Biochemist: The target is a YrhA family protein from Hymenobacter, possibly one domain of it: MNSTIQHLLAAVLLDQTEAKEPQQAALPKAEQEAFGHRVAQLFEYALPLSYLDILGQTDGLDCNGVVLYASRLYTKNERFSLQGFVEANILLRGYQPNRYFLYFAESGMDFYRHNLQTGKFEISARIGGTVFDSFETAEELFTQVLNHILGKYGEEEDDDK

The starting design is an 85-residue minibinder: MLTKEEVIKKLDRALQIAYEGGIKNFTREDRKELSDIGRKITLYIIFNPDEIDEELKEKIKRFLELLEEAIGGKIDEEFKEYLKK

The two are predicted to dock like this:
């Protein structure tokens, strides 16, 4: 796993522990492979290894208003539901302009997606499709997902001085 | 997908959270709930653009301003113009 992602993910999981929030179980390797095959079958898409690496430690996240999609939809009760990658993409791609994207994460303001036309990973507005950030790699996108969970939406400057 | 009535209830709930906690004092749980509401509201808008009357537009505008303050991110400029109509 990318060392930056590993560091940030450890911080996210610690934050969940300190907040006494339930954590998703690690997705076993065999289930990561089965999930990857299902995505390839449904979307003709190979999941980024960095995404599977994160799921291998926690099968999805719902933390600080940011959702990283899990390998499947989890429905526990009216207070706990964690969206799955397949379910999210079937829903979102029901709107025709969204069919050029695969979505990995979301917040109330943003989508975190792969643009299949350009090959770029993007952070975009939920409505209107404005792209706020664009990256060459999945690792960069997931770094920002984890940064946003930790409240880091911009410069890594020390703003609390 | 939410109905229009459910959307209005969610928007009213979001405004209540802001009034009770103050705009700059959102808790971890408030941020999660506001984000969840944002996800549901914007999904409704994407699939039901013709159902949005003037009263609903004003509530959505207020909510997005609160959500931007609570969790960061930016509101699309073309969508801001849509809400002014």

How does it sit?

Structural biologist: Mostly on its second helix, which runs from the target's acidic D15 and E21, past R126 and I127, to L91 and Y95. The binder's third helix covers target M109, and the following loop reaches T130 and F132. All the structures and binding outcomes here are computed, not measured.

Biochemist: Would E to S at binder position 68 be considered affinity-maturing?

Structural biologist: Yes, it is predicted to mature affinity. In the third helix, E68 rests against target M109, while serine only grazes it, and binder D76 picks up target A125. Removing a charge beside a greasy methionine may help. This variant becomes the current lead.

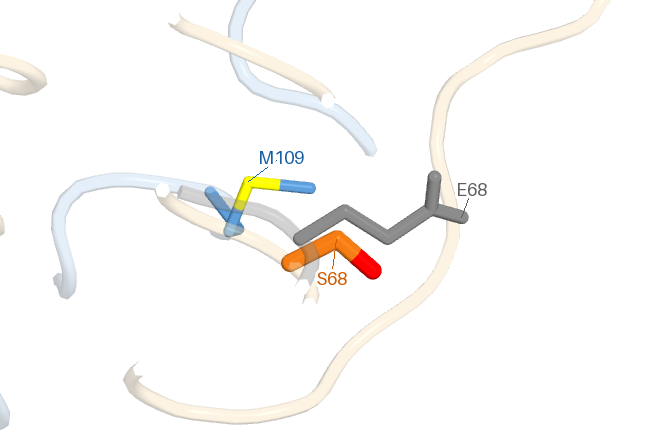
E to S at position 68 beside target M109, with the old side chain gray, the new one orange and target residues blue. These views use one predicted model apiece and draw its polar contacts as dashes; the text counts only contacts that most of the models share.

Biochemist: What does L to M at position 56 do to binding?

Structural biologist: It strengthens predicted binding, and the edit is kept. Neither side chain at this third-helix position holds a steady contact with the target, so the interface doesn't explain the gain.

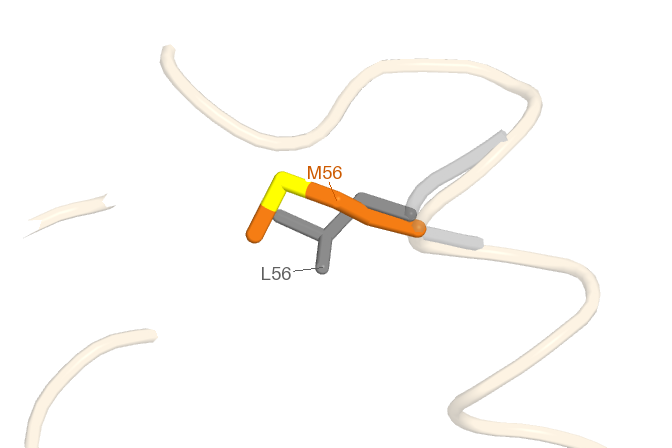
L to M at position 56, with no target residue close enough to draw.

Biochemist: Might a variant with I to M at position 46 and K to R at position 74 be expected to bind more poorly?

Structural biologist: No, it should bind better in the model. On the second helix, methionine keeps isoleucine's contact with target Y95 and also reaches F111. In the loop, arginine lies against target F132 as lysine does, and adds a salt bridge to D133. Either could be responsible, and both join the current lead.

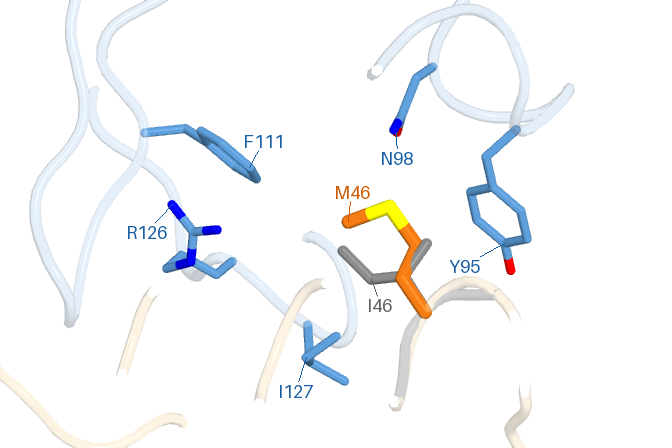
I to M at position 46, with target Y95, N98, F111, R126 and I127.

Biochemist: Would I to F at position 71 mature affinity?

Structural biologist: No, it erodes predicted affinity. Isoleucine, in the third helix, nestles against target M109; the ring gives that up and only skims N64 and Y153. Binder R31 also loses its hydrogen bond to target N64. The larger side chain seems to sit poorly in this setting, so I71 stays.

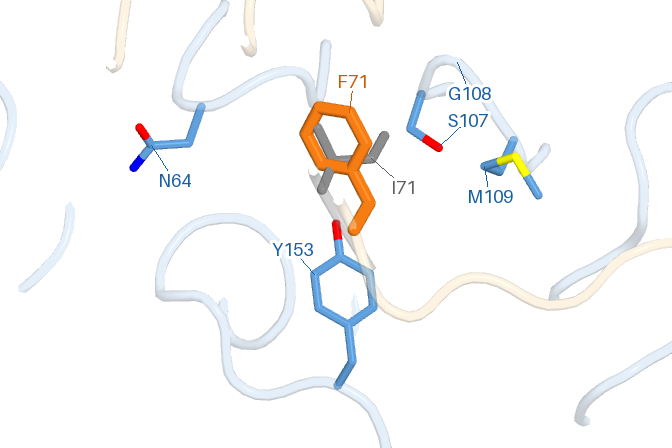
I to F at position 71, with target N64, S107, G108, M109 and Y153.

Biochemist: What happens with R to E at position 28, R to F at position 39 and I to E at position 71 together?

Structural biologist: Predicted binding weakens sharply, and all three are dropped. The model cannot place this binder reliably, so the new contacts are unknown. In the current lead, R28 pairs with target D15 and E21, R39 lies along E106, S107 and R126, and I71 meets M109. Glutamate at 28 could repel those acids, but no single edit can be blamed.

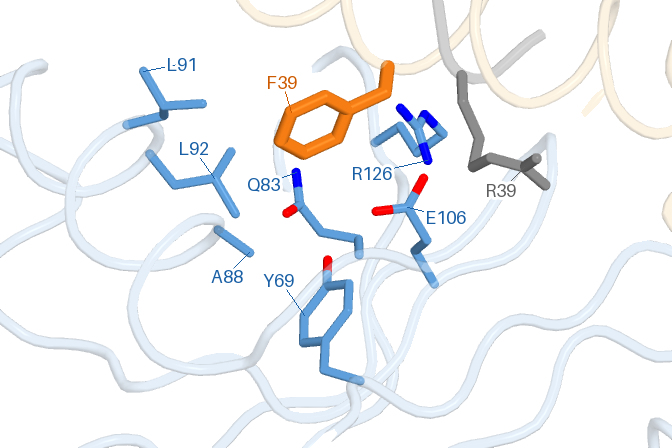
R to F at position 39, with target Y69, Q83, A88, L91, L92, E106 and R126.

Biochemist: Might F to Y at position 79 be expected to bind more poorly?

Structural biologist: No, predicted binding is similar. Either ring, on the fourth helix, leans on target I127, so the hydroxyl appears to add little. Binder D76 gains a hydrogen bond to the backbone of target T130, without evident benefit. The current lead stands.

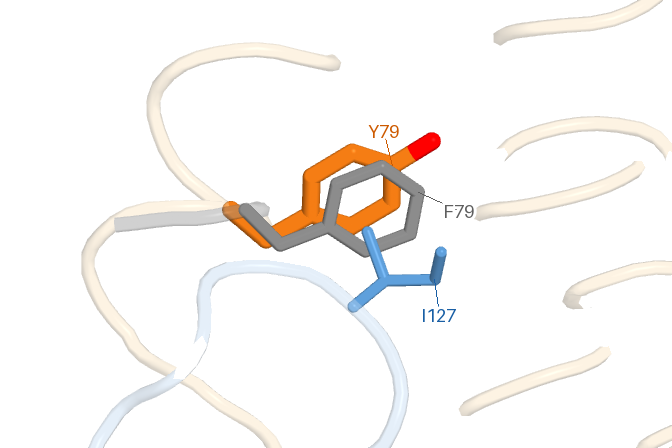
F to Y at position 79, beside target I127.

Biochemist: Is D to K at position 76 an affinity-maturing edit?

Structural biologist: No, computed affinity falls. This loop aspartate touches target A125 and hydrogen-bonds to T130, whereas lysine finds no lasting partner. A short hydrogen-bond acceptor probably suits the site better than a long cation. New contacts elsewhere don't compensate, and D76 stays.

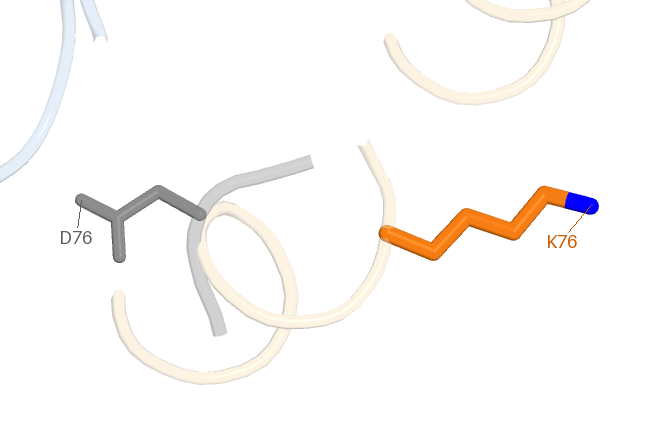
D to K at position 76, with the old binder laid onto the new pose and no target residue close enough to draw.

Biochemist: What do R to Q at position 39 and I to S at position 71 do to binding?

Structural biologist: They weaken it in the prediction, and neither is kept. Glutamine preserves arginine's contacts with target E106, S107 and R126, including the backbone hydrogen bond to R126. Serine touches target Y153 in place of M109. Lost hydrophobic contact could be the cost, but so could lost positive charge near E106.

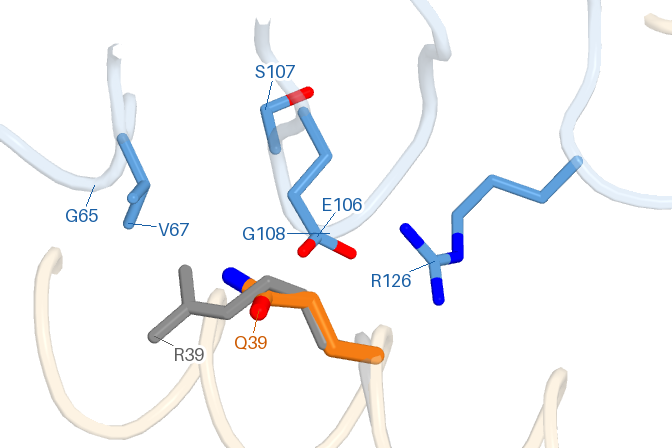
R to Q at position 39, with target G65, V67, E106, S107, G108 and R126.

Biochemist: Might M to F at position 46 be expected to bind more poorly?

Structural biologist: Yes, much poorer binding is expected. Methionine spans target Y95 and F111, but phenylalanine keeps only F111, and neighboring binder F47 comes away from target G94 and Y95. A broad, rigid ring apparently disrupts a patch that accommodates slimmer chains. M46 stays.

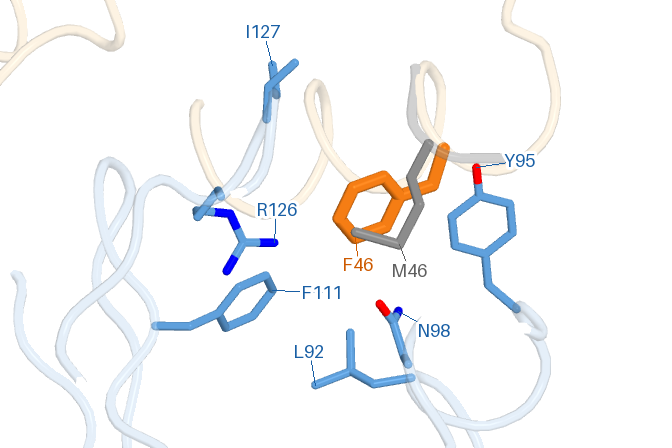
M to F at position 46, with target L92, Y95, N98, F111, R126 and I127.

Biochemist: Would R to I at position 28 count as affinity-maturing?

Structural biologist: No, it erodes modelled affinity and is set aside. From the second helix, arginine forms salt bridges with target D15 and E21 and rests on A19. Isoleucine merely brushes A19 and E21. Binder K32 now pairs with target E21, but that seems an inadequate substitute.

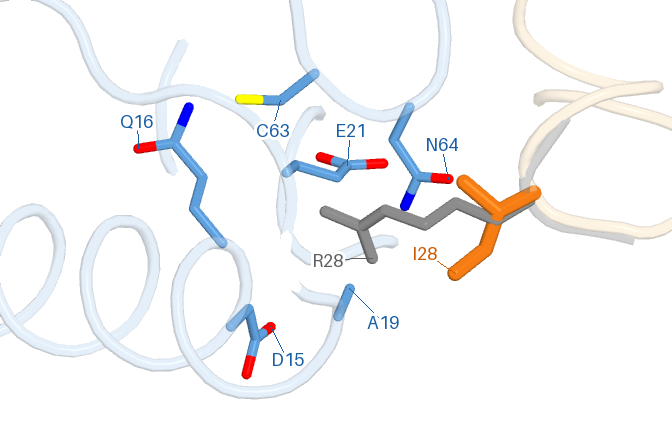
R to I at position 28, with target D15, Q16, A19, E21, C63 and N64.

Biochemist: And what does R to N at position 28 do?

Structural biologist: It weakens predicted binding, so R28 stays. Asparagine hydrogen-bonds to target E21 but cannot replace the salt bridges. Taken with isoleucine, this suggests the acidic patch favors positive charge and reach, which polarity alone doesn't supply.

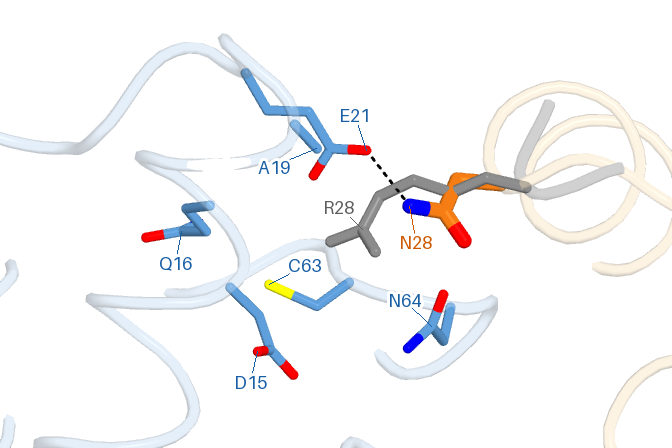
R to N at position 28, with target D15, Q16, A19, E21, C63 and N64.

Biochemist: Might T to G at position 42, I to F at position 71 and F to Y at position 79 together be expected to bind more poorly?

Structural biologist: No, better binding is predicted, and this becomes the current lead. On the second helix, threonine hydrogen-bonds to target R126 and presses against it and I127; glycine hardly meets either. Yet F71 now engages target M109 and Y153, Y79 reaches G128 as well as I127, and binder M46 and L64 gain target L92 and I127 respectively.

Alone, F71 fares worse and Y79 makes little difference. Perhaps glycine lets the binder settle in a way that suits the rings, but that edit is never tested by itself.

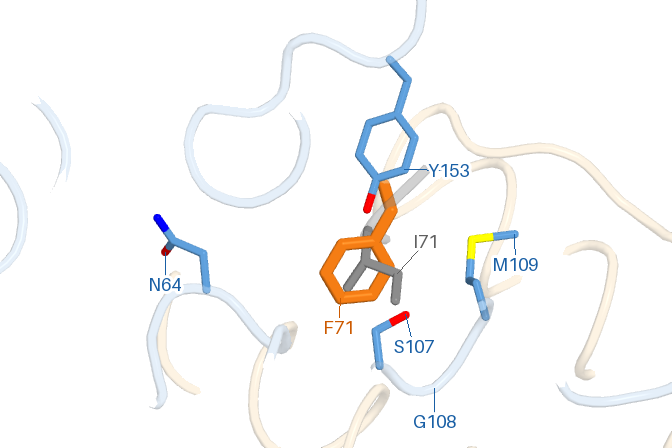
I to F at position 71, with target N64, S107, G108, M109 and Y153.

Biochemist: Would Y to K at position 19 with I to V at position 23 mature affinity?

Structural biologist: No, predicted affinity stays about flat. These positions, in the first helix and the loop after it, make no consistent target contact before or after. The current lead is unchanged.

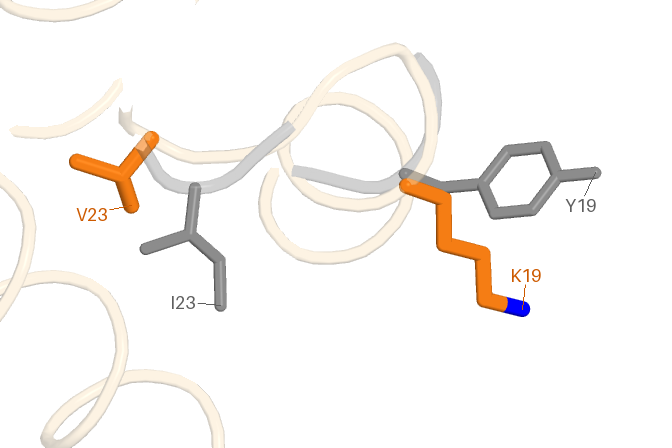
Y to K at position 19 and I to V at position 23, with no target residue close enough to draw.

Biochemist: What does G to M at position 42 do to binding?

Structural biologist: It greatly weakens predicted binding, so glycine stays. Methionine makes more contact, filling in against target F111, R126 and I127. But binder M46 loses target F111, and binder R28 loses its hydrogen bond to target N64. A long side chain here probably crowds out its neighbor and shifts the helix.

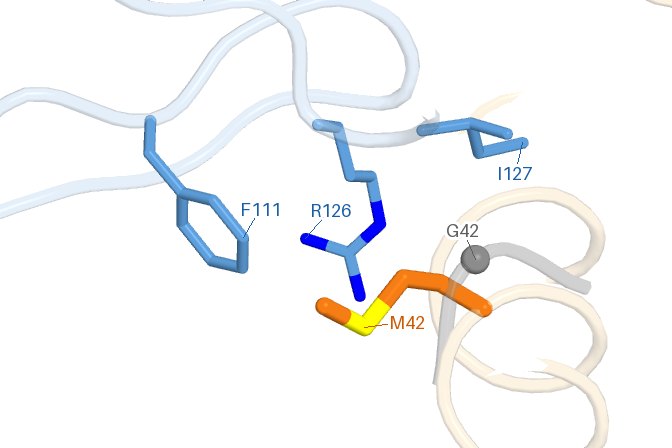
G to M at position 42, with target F111, R126 and I127.

Biochemist: Might R to H at position 74 be expected to bind more poorly?

Structural biologist: Yes, the model expects far poorer binding, and R74 stays. Histidine, shorter and mostly neutral, still touches target F132 but forfeits the salt bridge to D133. Binder F71 also loses target Y153, and binder D76 loses A125 and a hydrogen bond to the G129 backbone. Arginine may help hold this whole loop in place.

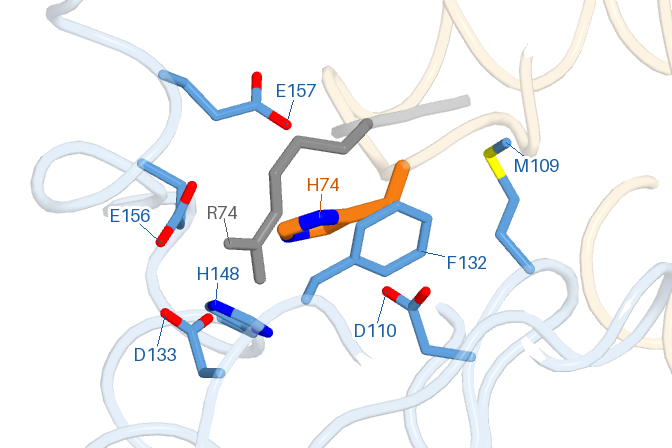
R to H at position 74, with target M109, D110, F132, D133, H148, E156 and E157.

Biochemist: Which design is best overall?

Structural biologist: The one carrying G42, M46, M56, S68, F71, R74 and Y79. It is predicted to bind far better than the start, with a confidently modelled interface: MLTKEEVIKKLDRALQIAYEGGIKNFTREDRKELSDIGRKIGLYIMFNPDEIDEEMKEKIKRFLELLSEAFGGRIDEEYKEYLKK

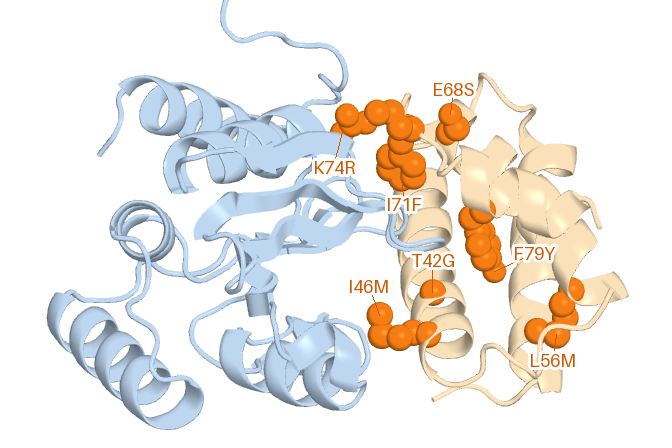
The final complex, with the target pale blue, the binder pale orange and side chains that differ from the start as orange spheres.

Biochemist: So what does this target want from a binder?

Structural biologist: The predictions favor arginine at binder positions 28 and 74, the first facing target D15 and E21, the second D133. They favor aspartate at 76, hydrogen-bonding to target G129 and T130. Binder S35 and R39 also hold the strand-and-loop surface around target G65 and E106, though neither is tested alone.

The hydrophobic contacts do best with flexible methionine at 46 against target L92, Y95 and F111, beside binder F47. Phenylalanine at 71 suits target M109 and Y153, but only in the company of glycine at 42 and tyrosine at 79, whose ring covers target I127. Serine is preferred to glutamate at 68.

The predictions argue against a long side chain at 42, phenylalanine at 46, lysine at 76, and giving up the positive charge at 28 or 74. An added contact can cost more than it brings when it displaces its neighbors.